# Designing a minibinder against a YgjP-like metallopeptidase

The target, a YgjP-like metallopeptidase domain-containing protein from Actinomycetes, offers an exposed strand edge beside a helix. The strand has backbone groups free for pairing, the helix presents nonpolar side chains, and arginines border both.

Target sequence: MTDPWEQMPVDVRRSARRRRTVSARVEAGRLIVLIPDSFTDRQETEWVATMRHRLSARHRRGPGSGDEALQARAHALSTRYLGGRAVPTSVRWVDNQHSRWGSATPSRGSIRLSRTLVGMPDYVVDYVLLHELAHLIEADHGPAFWALLSQVPFVERARGYLDGYTAGRAAAHDQPVPPTGNDLPR

Starting minibinder, 89 residues: SITARDLKNILLDFLYETLGDAADDLNIEAKLYRKDGEPWVNILVEYEDSKGKPKRIQFDVNLAEARTLDDYKALMKDVADETASIVQQ

The two are predicted to dock like this:
Amino acid sequence: MTDPWEQMPVDVRRSARRRRTVSARVEAGRLIVLIPDSFTDRQETEWVATMRHRLSARHRRGPGSGDEALQARAHALSTRYLGGRAVPTSVRWVDNQHSRWGSATPSRGSIRLSRTLVGMPDYVVDYVLLHELAHLIEADHGPAFWALLSQVPFVERARGYLDGYTAGRAAAHDQPVPPTGNDLPR
Amino acid sequence: SITARDLKNILLDFLYETLGDAADDLNIEAKLYRKDGEPWVNILVEYEDSKGKPKRIQFDVNLAEARTLDDYKALMKDVADETASIVQQ
């Protein structure tokens, strides 16, 4: 099978205004690579290969780094704990969640998790996913909602972790800002 | 040392100056790396075109000659200007 990225036509553009920046994008089925005018033919060849790889690697991982894995994880949790009843149409990592760990839009079947959760223990991420998955079935946090999560053994532990994280951030915001020696590294 | 987060924040500041609230719709990732013993930053910009289709722009910026905050700002301003030109077409 021929890799479509290996066959994609390349349009290399050199600019005298560029000194330090290489850029690339896909436009109209062409790989456009912009490089400094001063680059050698060898550097051009290497950067074209690099940009083809970067853009193809992103494509093979799917839209948004980590979103494909997150969606697979959500489906697995729904199967394991919710009898497969929650079937999200999309699950994404987002940076625009300000004061909550995730959100769901049941009418669209979409779920979003705050990227702040990256690096937290797996059971915490799993809990937030299950919480949002349960909202695709039950909108309110009443007894029916919590019954959906009754077989999940780490709910209270995950909630405690998140409460502790929130309390730790609130305490840090109340503390005086320490003096700074440098604003940027050298 | 300059961090990827520092560079992302500098870039976003310029993008808000150029694009205004439209910069809310951009997703930016930045990763520091080394190539041939020199420091670089890889920047991925994700946005949606006028038809709602996801689009990406990759940047790789050589940081070897950057010494001061102003040097980093100049490099990120160049990235922001190119981004704005592409996003607005």
């Amino acid at each position: 099978m021929t890799d479509p990225w290996e066959q994609m036509p390349v349009d290399v553009r050199r600019s005298a205004r560029r000194r330090r920046t290489v850029s690339a994008r896909v436009e109209a089925g062409r790989l456009i690579v912009l490089i400094p005018d001063s680059f050698t033919d060898r550097q051009e060849t290497e950067w074209v290969a690099t940009m083809r790889h970067r853009l193809s690697a992103r494509h093979r991982r799917g839209p948004g780094s980590g979103d494909e894995a997150l969606q697979a994880r959500a489906h697995a949790l729904s199967t394991r704990y919710l009898g497969g009843r929650a079937v999200p149409t999309s699950v994404r990592w987002v940076d625009n969640q300000h004061s909550r760990w995730g959100s769901a839009t049941p009418s669209r079947g979409s779920i979003r998790l705050s990227r702040t959760l990256v690096g937290m223990p797996d059971y915490v991420v799993d809990y937030v996913l299950l919480h949002e998955l349960a909202h695709l079935i039950e909108a309110d946090h009443g007894p029916a909602f919590w019954a959906l999560l009754s077989q999940v053994p780490f709910v209270e532990r995950a909630r405690g972790y998140l409460d502790g994280y929130t309390a730790g951030r609130a305490a840090a915001h109340d503390q005086p800002v320490p003096p700074t020696g440098n604003d940027l590294p050298r | 040392s300059i961090t990827a987060r520092d560079l992302k924040n500098i870039l976003l500041d310029f993008l808000y100056e150029t694009l205004g609230d439209a910069a809310d719709d951009l997703n930016i990732e930045a990763k520091l790396y080394r190539k041939d013993g020199e420091p670089w930053v890889n920047i991925l910009v994700e946005y949606e075109d006028s038809k709602g289709k996801p689009k990406r722009i990759q940047f790789d910026v050589n940081l070897a000659e950057a010494r001061t905050l102003d040097d980093y700002k100049a490099l990120m301003k160049d990235v922001a200007d190119e981004t704005a030109s592409i996003v607005q077409q």

All structures and outcomes here are computed predictions that no experiment has tested.

Initially, binder strand 3 runs along that edge, with Q58, D60 and N62 making backbone hydrogen bonds to target A24, V22 and R20. Binder K35 and W40 rest against target W47, while binder D60, E65 and E82 form salt bridges with target R54, R20 and R18. Each mutant is built from the running best and compared with it.

## N27I/K35R

What do N27I and K35R, both in binder strand 1, achieve? The mutant is expected to be a stronger binder and becomes the running best. R35 keeps lysine's packing against target W47, and its guanidinium adds a hydrogen bond to target T50. Nonpolar I27 grazes target N96, where asparagine grazes D95. The pose also shifts, and neither replacement can be credited alone.

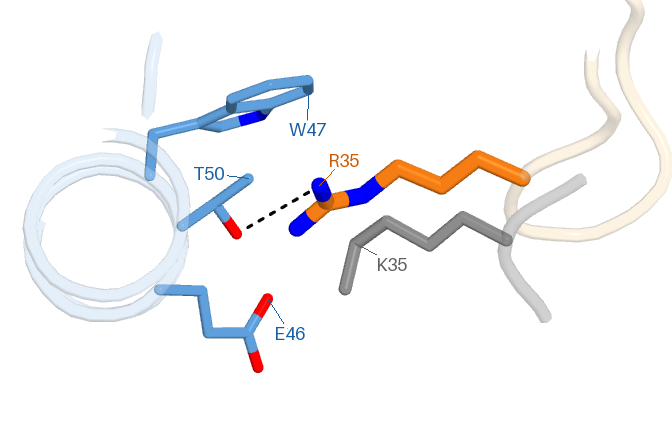
K35R near target E46, W47 and T50, with the old side chain gray, the new one orange and target residues blue. Only one of the repeated predictions is pictured each time, with dashes for its possible hydrogen bonds; the description keeps to bonds found in a majority of the models.

## E29Y/Q89I

Do E29Y in strand 1 and Q89I at the binder's tail help? A weaker binder is expected, so both are dropped. Y29 meets target H59, where glutamate has no steady partner, but I89 loses light contact with target R25 and E27. In the shifted pose, binder N9 and D13 engage target R100, while binder R56 leaves target H59. Added contacts need not mean a better design.

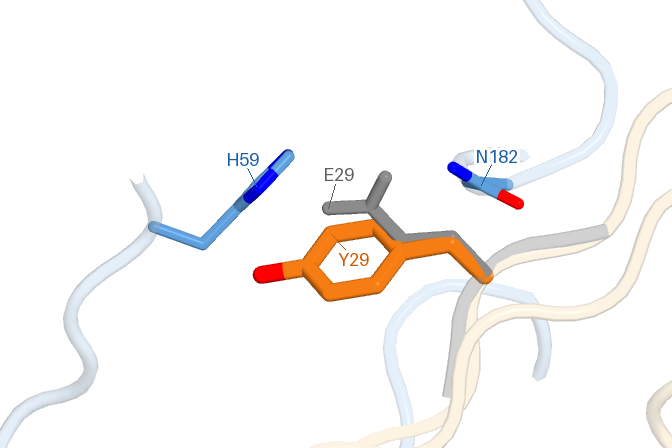
E29Y near target H59 and N182, with the old binder laid onto the new pose.

## Q58N

Can Q58N, which shortens a strand 3 side chain by one carbon, matter? This mutant is expected to be a much stronger binder and is carried forward. Like glutamine, N58 pairs with target A24 and lies against target M51, R54 and L55. Binder V61 now also meets target T21. The shorter amide may let the strands settle together better, though the contacts change little for so large a gain.

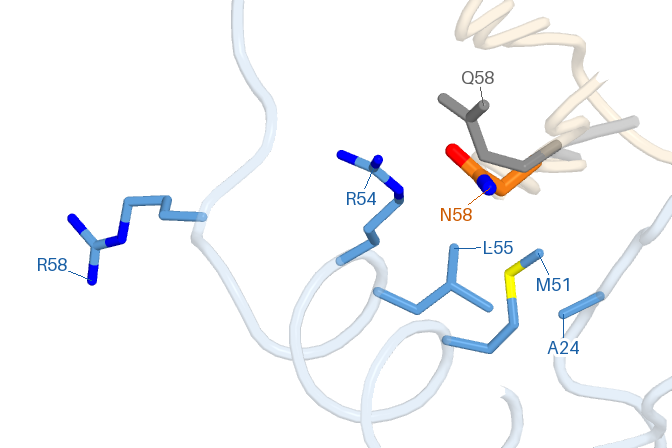
Q58N among target A24, M51, R54, L55 and R58.

## D6Q

What happens when D6Q removes a negative charge from binder helix 1? The expected result is a much weaker binder, and the running best stands. Neither side chain touches the target steadily, so the contacts do not explain the drop.

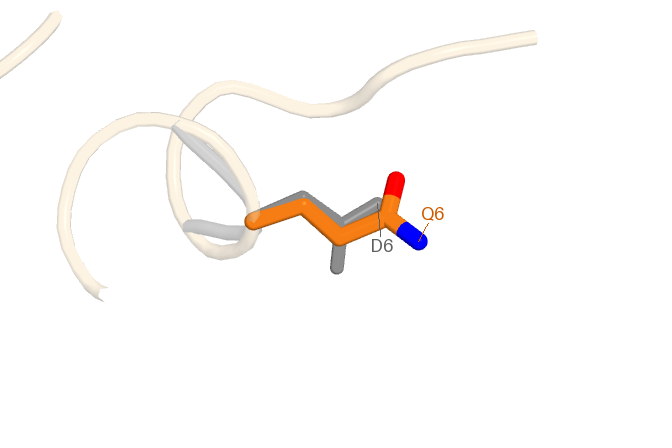
D6Q with the old binder laid onto the new pose and no target residue close enough to draw.

## D6Q/D13L

What if D6Q comes with D13L in the same helix? Together they are expected to make a stronger binder, and both are kept. Neither position has a steady target contact before or after, and binder L44 and R56 lose their packing against target H59. Comparison with D6Q alone credits D13L with the recovery, perhaps through the helix's charge or stability.

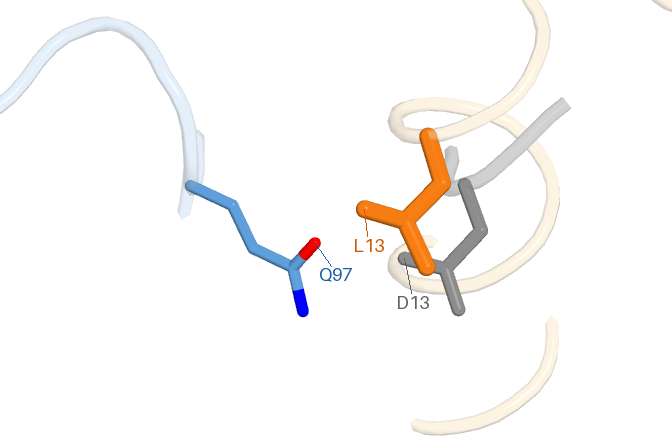
D13L near target Q97.

## R56W/F59H

How does strand 3 take R56W and F59H? The mutant is expected to be a weaker binder and is set aside. W56 lies against target R58 and H59, giving up arginine's packing and hydrogen bond with target L55. Binder H59 hydrogen bonds to target S23 in place of phenylalanine's packing. Binder L44 gains target R58, but binder D24 stops packing against target S99 and binder Y33 loses its bond to target R54. Either replacement could be responsible.

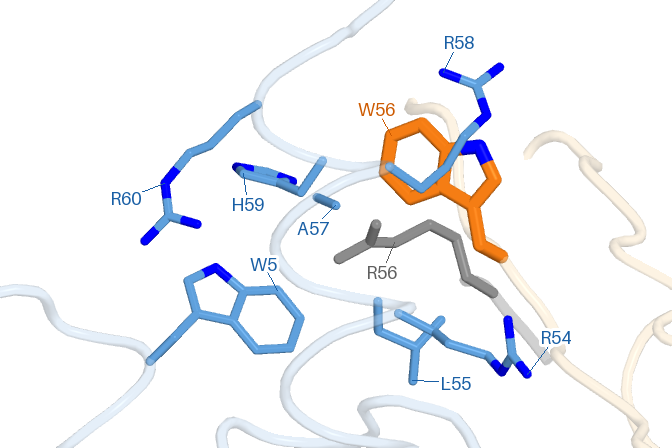
R56W near target W5, R54, L55, A57, R58, H59 and R60.

## R5H

Does R5H, a smaller and mostly neutral replacement in helix 1, make a difference? The binder is expected to be about as strong, so R5 stays. Arginine has no steady partner, and histidine only brushes target D95. Binder D24 loses its packing against target S99, apparently at little cost.

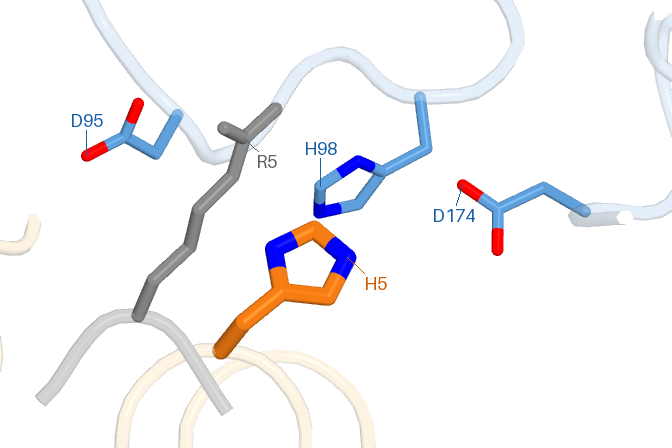
R5H near target D95, H98 and D174.

## D49N

What comes of turning a strand 2 acid into an amide with D49N? Expected binding is essentially unchanged, and the replacement is not kept. N49 grazes target R108, whereas D49 has no steady contact, and binder D24 again loses its packing against target S99. This peripheral charge seems unimportant.

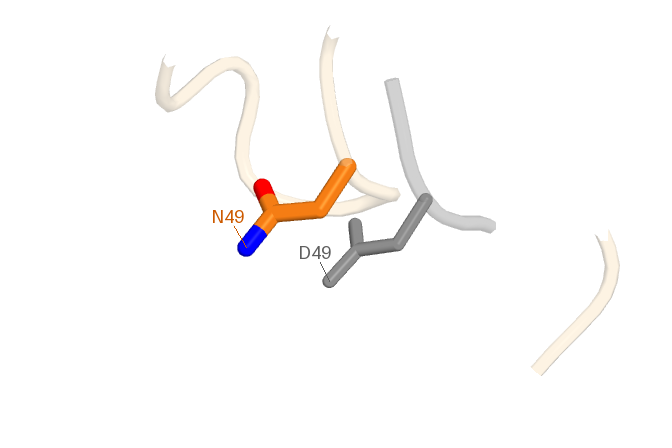
D49N, with no target residue close enough to draw.

## L44I/F59W

How do L44I in strand 2 and F59W in strand 3 fare? They are expected to give a weaker binder and are discarded. I44 loses leucine's light touch on target L55, while W59 reaches target T21 as well as S23. The pose shifts, and binder D25 and E65 gain salt bridges to target R108 and R19. However, binder L75 and D24 lose packing against target R20 and S99, and binder E82 loses its bond to target S23. The larger ring may disturb the fit, although it is not tested alone.

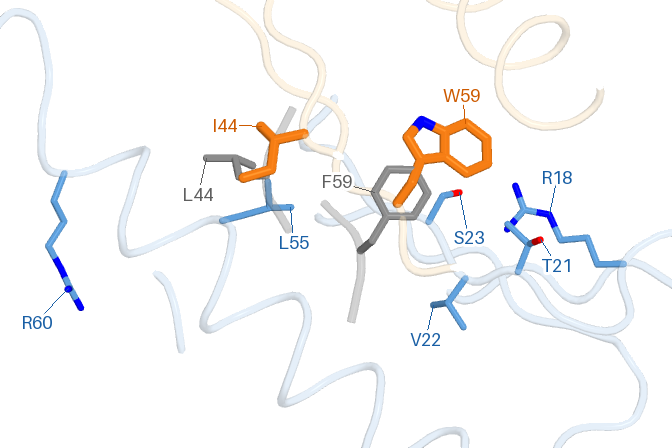
F59W and L44I with target R18, T21, V22, S23, L55 and R60.

## L13K/D25Q

What if L13K in helix 1 and D25Q in helix 2 make the binder more positive? It is expected to be neither stronger nor weaker, and the running best remains. Position 13 still lacks a steady contact, and position 25 exchanges a faint touch on target R112 for one on T105. Binder D24 loses its packing against target S99. Position 13 apparently need not be hydrophobic.

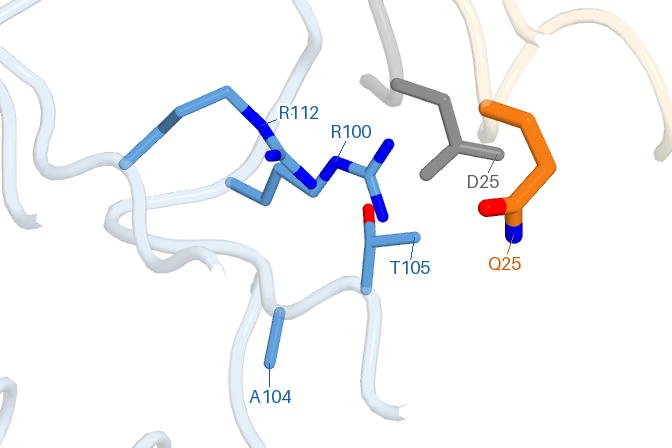
D25Q near target R100, A104, T105 and R112.

## D24S/Y33F

What follows from trimming polar groups with D24S in helix 2 and Y33F in strand 1? A weaker binder is expected, and neither is kept. S24 loses aspartate's packing and its hydrogen bond to the backbone of target S99. Lacking a hydroxyl, F33 only skims target R54, to which tyrosine hydrogen bonds. Binder I27 gains target V94, and binder E29 pairs with target R58 but approaches the like-charged target D95. The lost bonds or that repulsion could explain the decline.

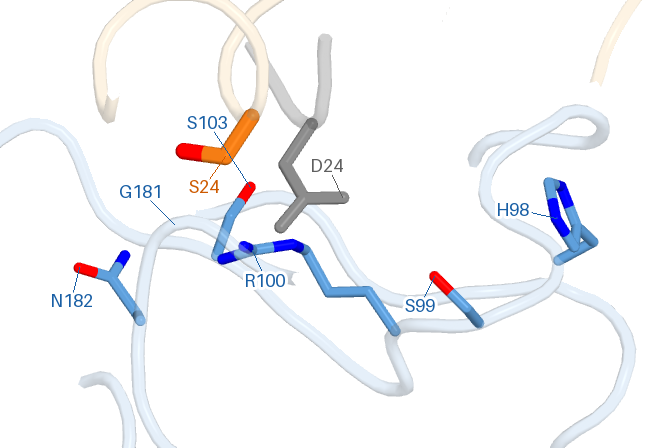
D24S near target H98, S99, R100, S103, G181 and N182.

## I57V/D60S

Does shrinking two strand 3 side chains with I57V/D60S change things? The mutant is expected to be a comparable binder and is not adopted. V57 rests against target R25, which isoleucine only grazes. S60 keeps the backbone pairing with target V22 and contact with W47, but loses packing against target M51 and R54. Binder N58 also leaves R54. Hydrogen bonds from binder S60 and N42 replace the salt bridge to that arginine and may compensate, even with binder R35 now near its like charge.

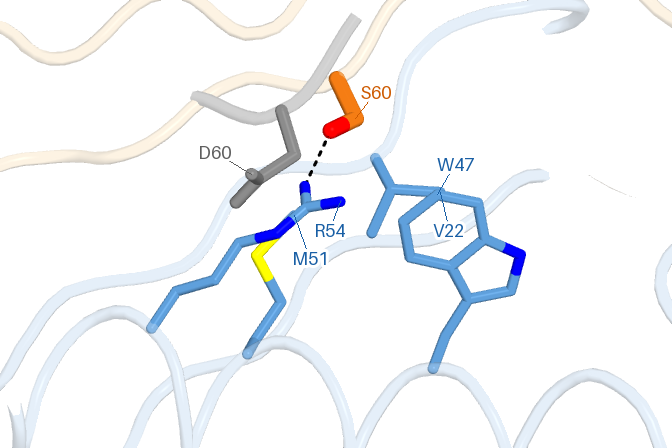
D60S among target V22, W47, M51 and R54.

## L44W/E65W

What do two tryptophans, L44W in strand 2 and E65W in a loop, bring? This mutant is expected to be a far weaker binder and is dropped. In the running best, L44 skims target L55, while E65 packs and forms a salt bridge with target R20. Tryptophan cannot supply that charge, and its bulk may crowd either site. The mutant cannot be placed reliably on the target, so these explanations are tentative.

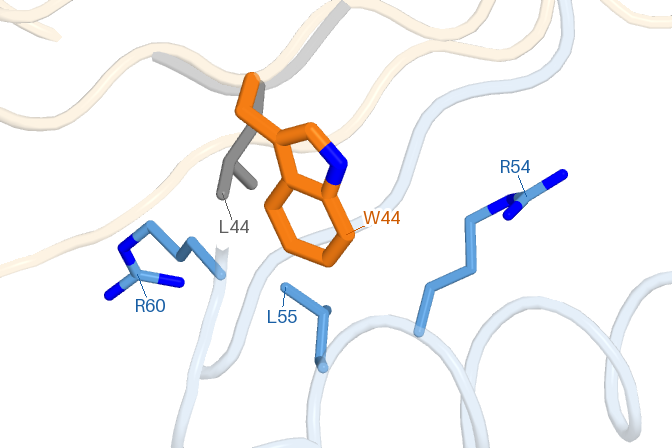
L44W near target R54, L55 and R60, with the mutant laid onto the earlier design's pose.

## L13S

How does helix 1 respond to a small polar residue, L13S? Expected strength holds about level, and L13 stays. Neither residue contacts the target steadily. Binder K8 gains a salt bridge to target D95, while binder Y33 loses its bond to target R54. Since leucine, lysine and serine all serve, the benefit of D13L probably comes from removing aspartate.

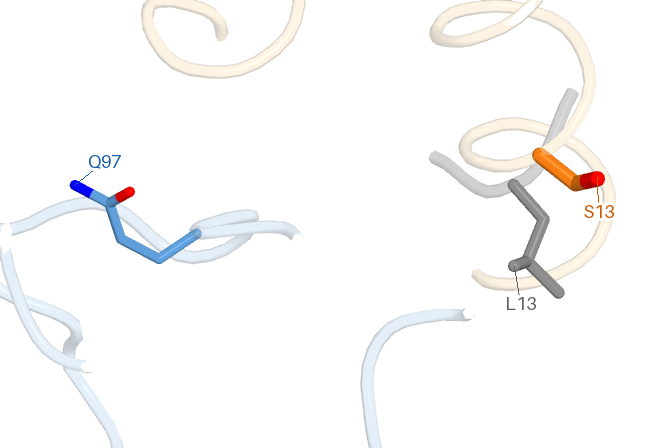
L13S near target Q97.

## E29W

What does E29W, an acid exchanged for a large ring in strand 1, do? A similarly strong binder is expected, so E29 remains. Glutamate's salt bridge with target R61 gives way to tryptophan packing against it, and binder E46 gains a salt bridge to target R92. Arginine suits both acids and aromatic rings, which may make this an even trade.

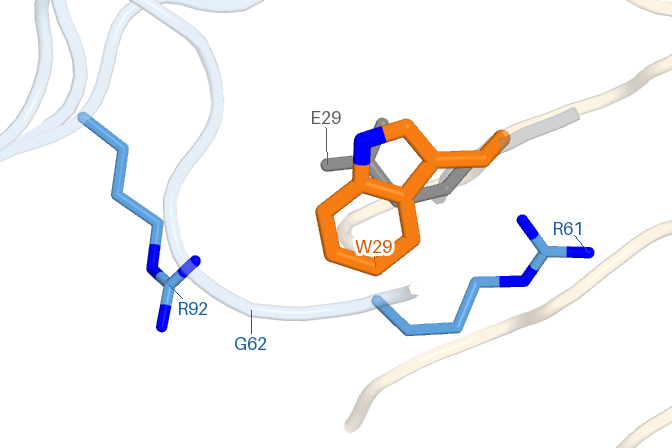
E29W near target R61, G62 and R92.

## N9R/R35K

What if N9R in helix 1 accompanies R35K, which restores the original lysine? Little change in binding is expected, and neither is retained. R9 grazes target P176, where asparagine has no steady partner. K35 keeps target W47 but loses the bond to T50, suggesting that bond is dispensable unless R9 compensates. Binder E29 also nears target D95, and binder D24 loses its packing against target S99.

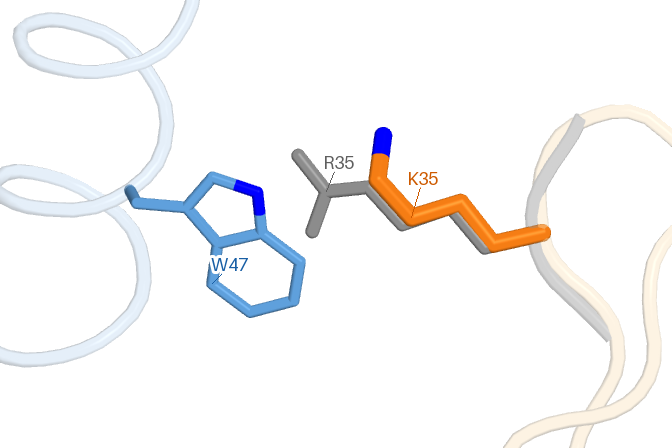
R35K beside target W47, with the old binder laid onto the new pose.

## N58M/E82I

Does the interface prefer the nonpolar N58M in strand 3 and E82I in helix 3? The pair is expected to make a weaker binder and is not kept. M58 retains target A24, M51 and L55 but loses R54. I82 lies against target R18 and L34, forfeiting the salt bridge to R18 and hydrogen bond to target S23. Binder D78 takes up a bridge to R18, but binder Y16 and D24 lose packing against target H98 and S99, and binder Y33 loses its bond to target R54. The two replacements' effects cannot be separated.

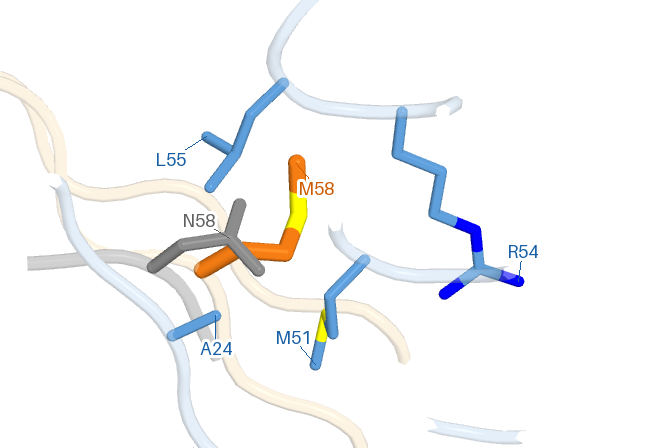
N58M among target A24, M51, R54 and L55.

## What this target wants

The overall best design carries D6Q/D13L/N27I/K35R/Q58N. Its interface is confidently predicted, and it is expected to be a much stronger binder than the start.

Final sequence: SITARQLKNILLLFLYETLGDAADDLIIEAKLYRRDGEPWVNILVEYEDSKGKPKRINFDVNLAEARTLDDYKALMKDVADETASIVQQ

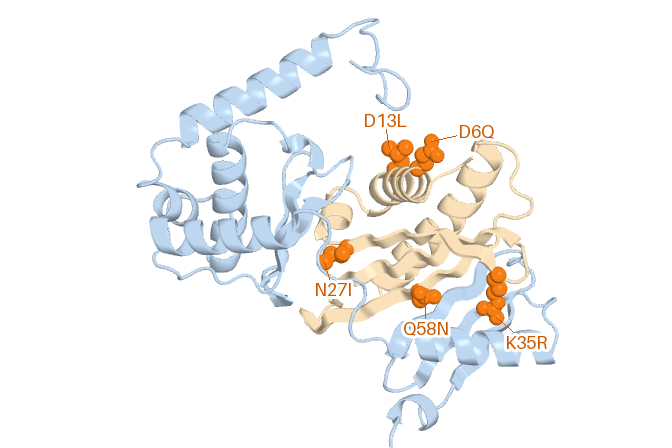
The final complex, with the target pale blue, the binder pale orange and side chains that differ from the start as orange spheres.

The predictions favor a binder strand whose backbone pairs with target A24, V22 and R20 through positions 58, 60 and 62. Asparagine at 58 gives the clearest gain, while 60 accepts aspartate or, alongside I57V, serine. Binder W40 and a long basic residue at 35 cover target W47, and binder E65 and E82 complement target R20 and R18. Binder L12, Y16 and D24 extend the interface over target N96, H98 and S99.

The predictions also favor keeping binder D24, Y33, R56, F59, E65 and E82 and avoiding extra bulk at 44, although that evidence comes from paired replacements. Mutants that trade several polar contacts for nonpolar packing tend to fare worse. Positions outside the interface matter too: with Q6 present, binder position 13 tolerates nonpolar, basic or small polar side chains, and aspartate is the one to avoid.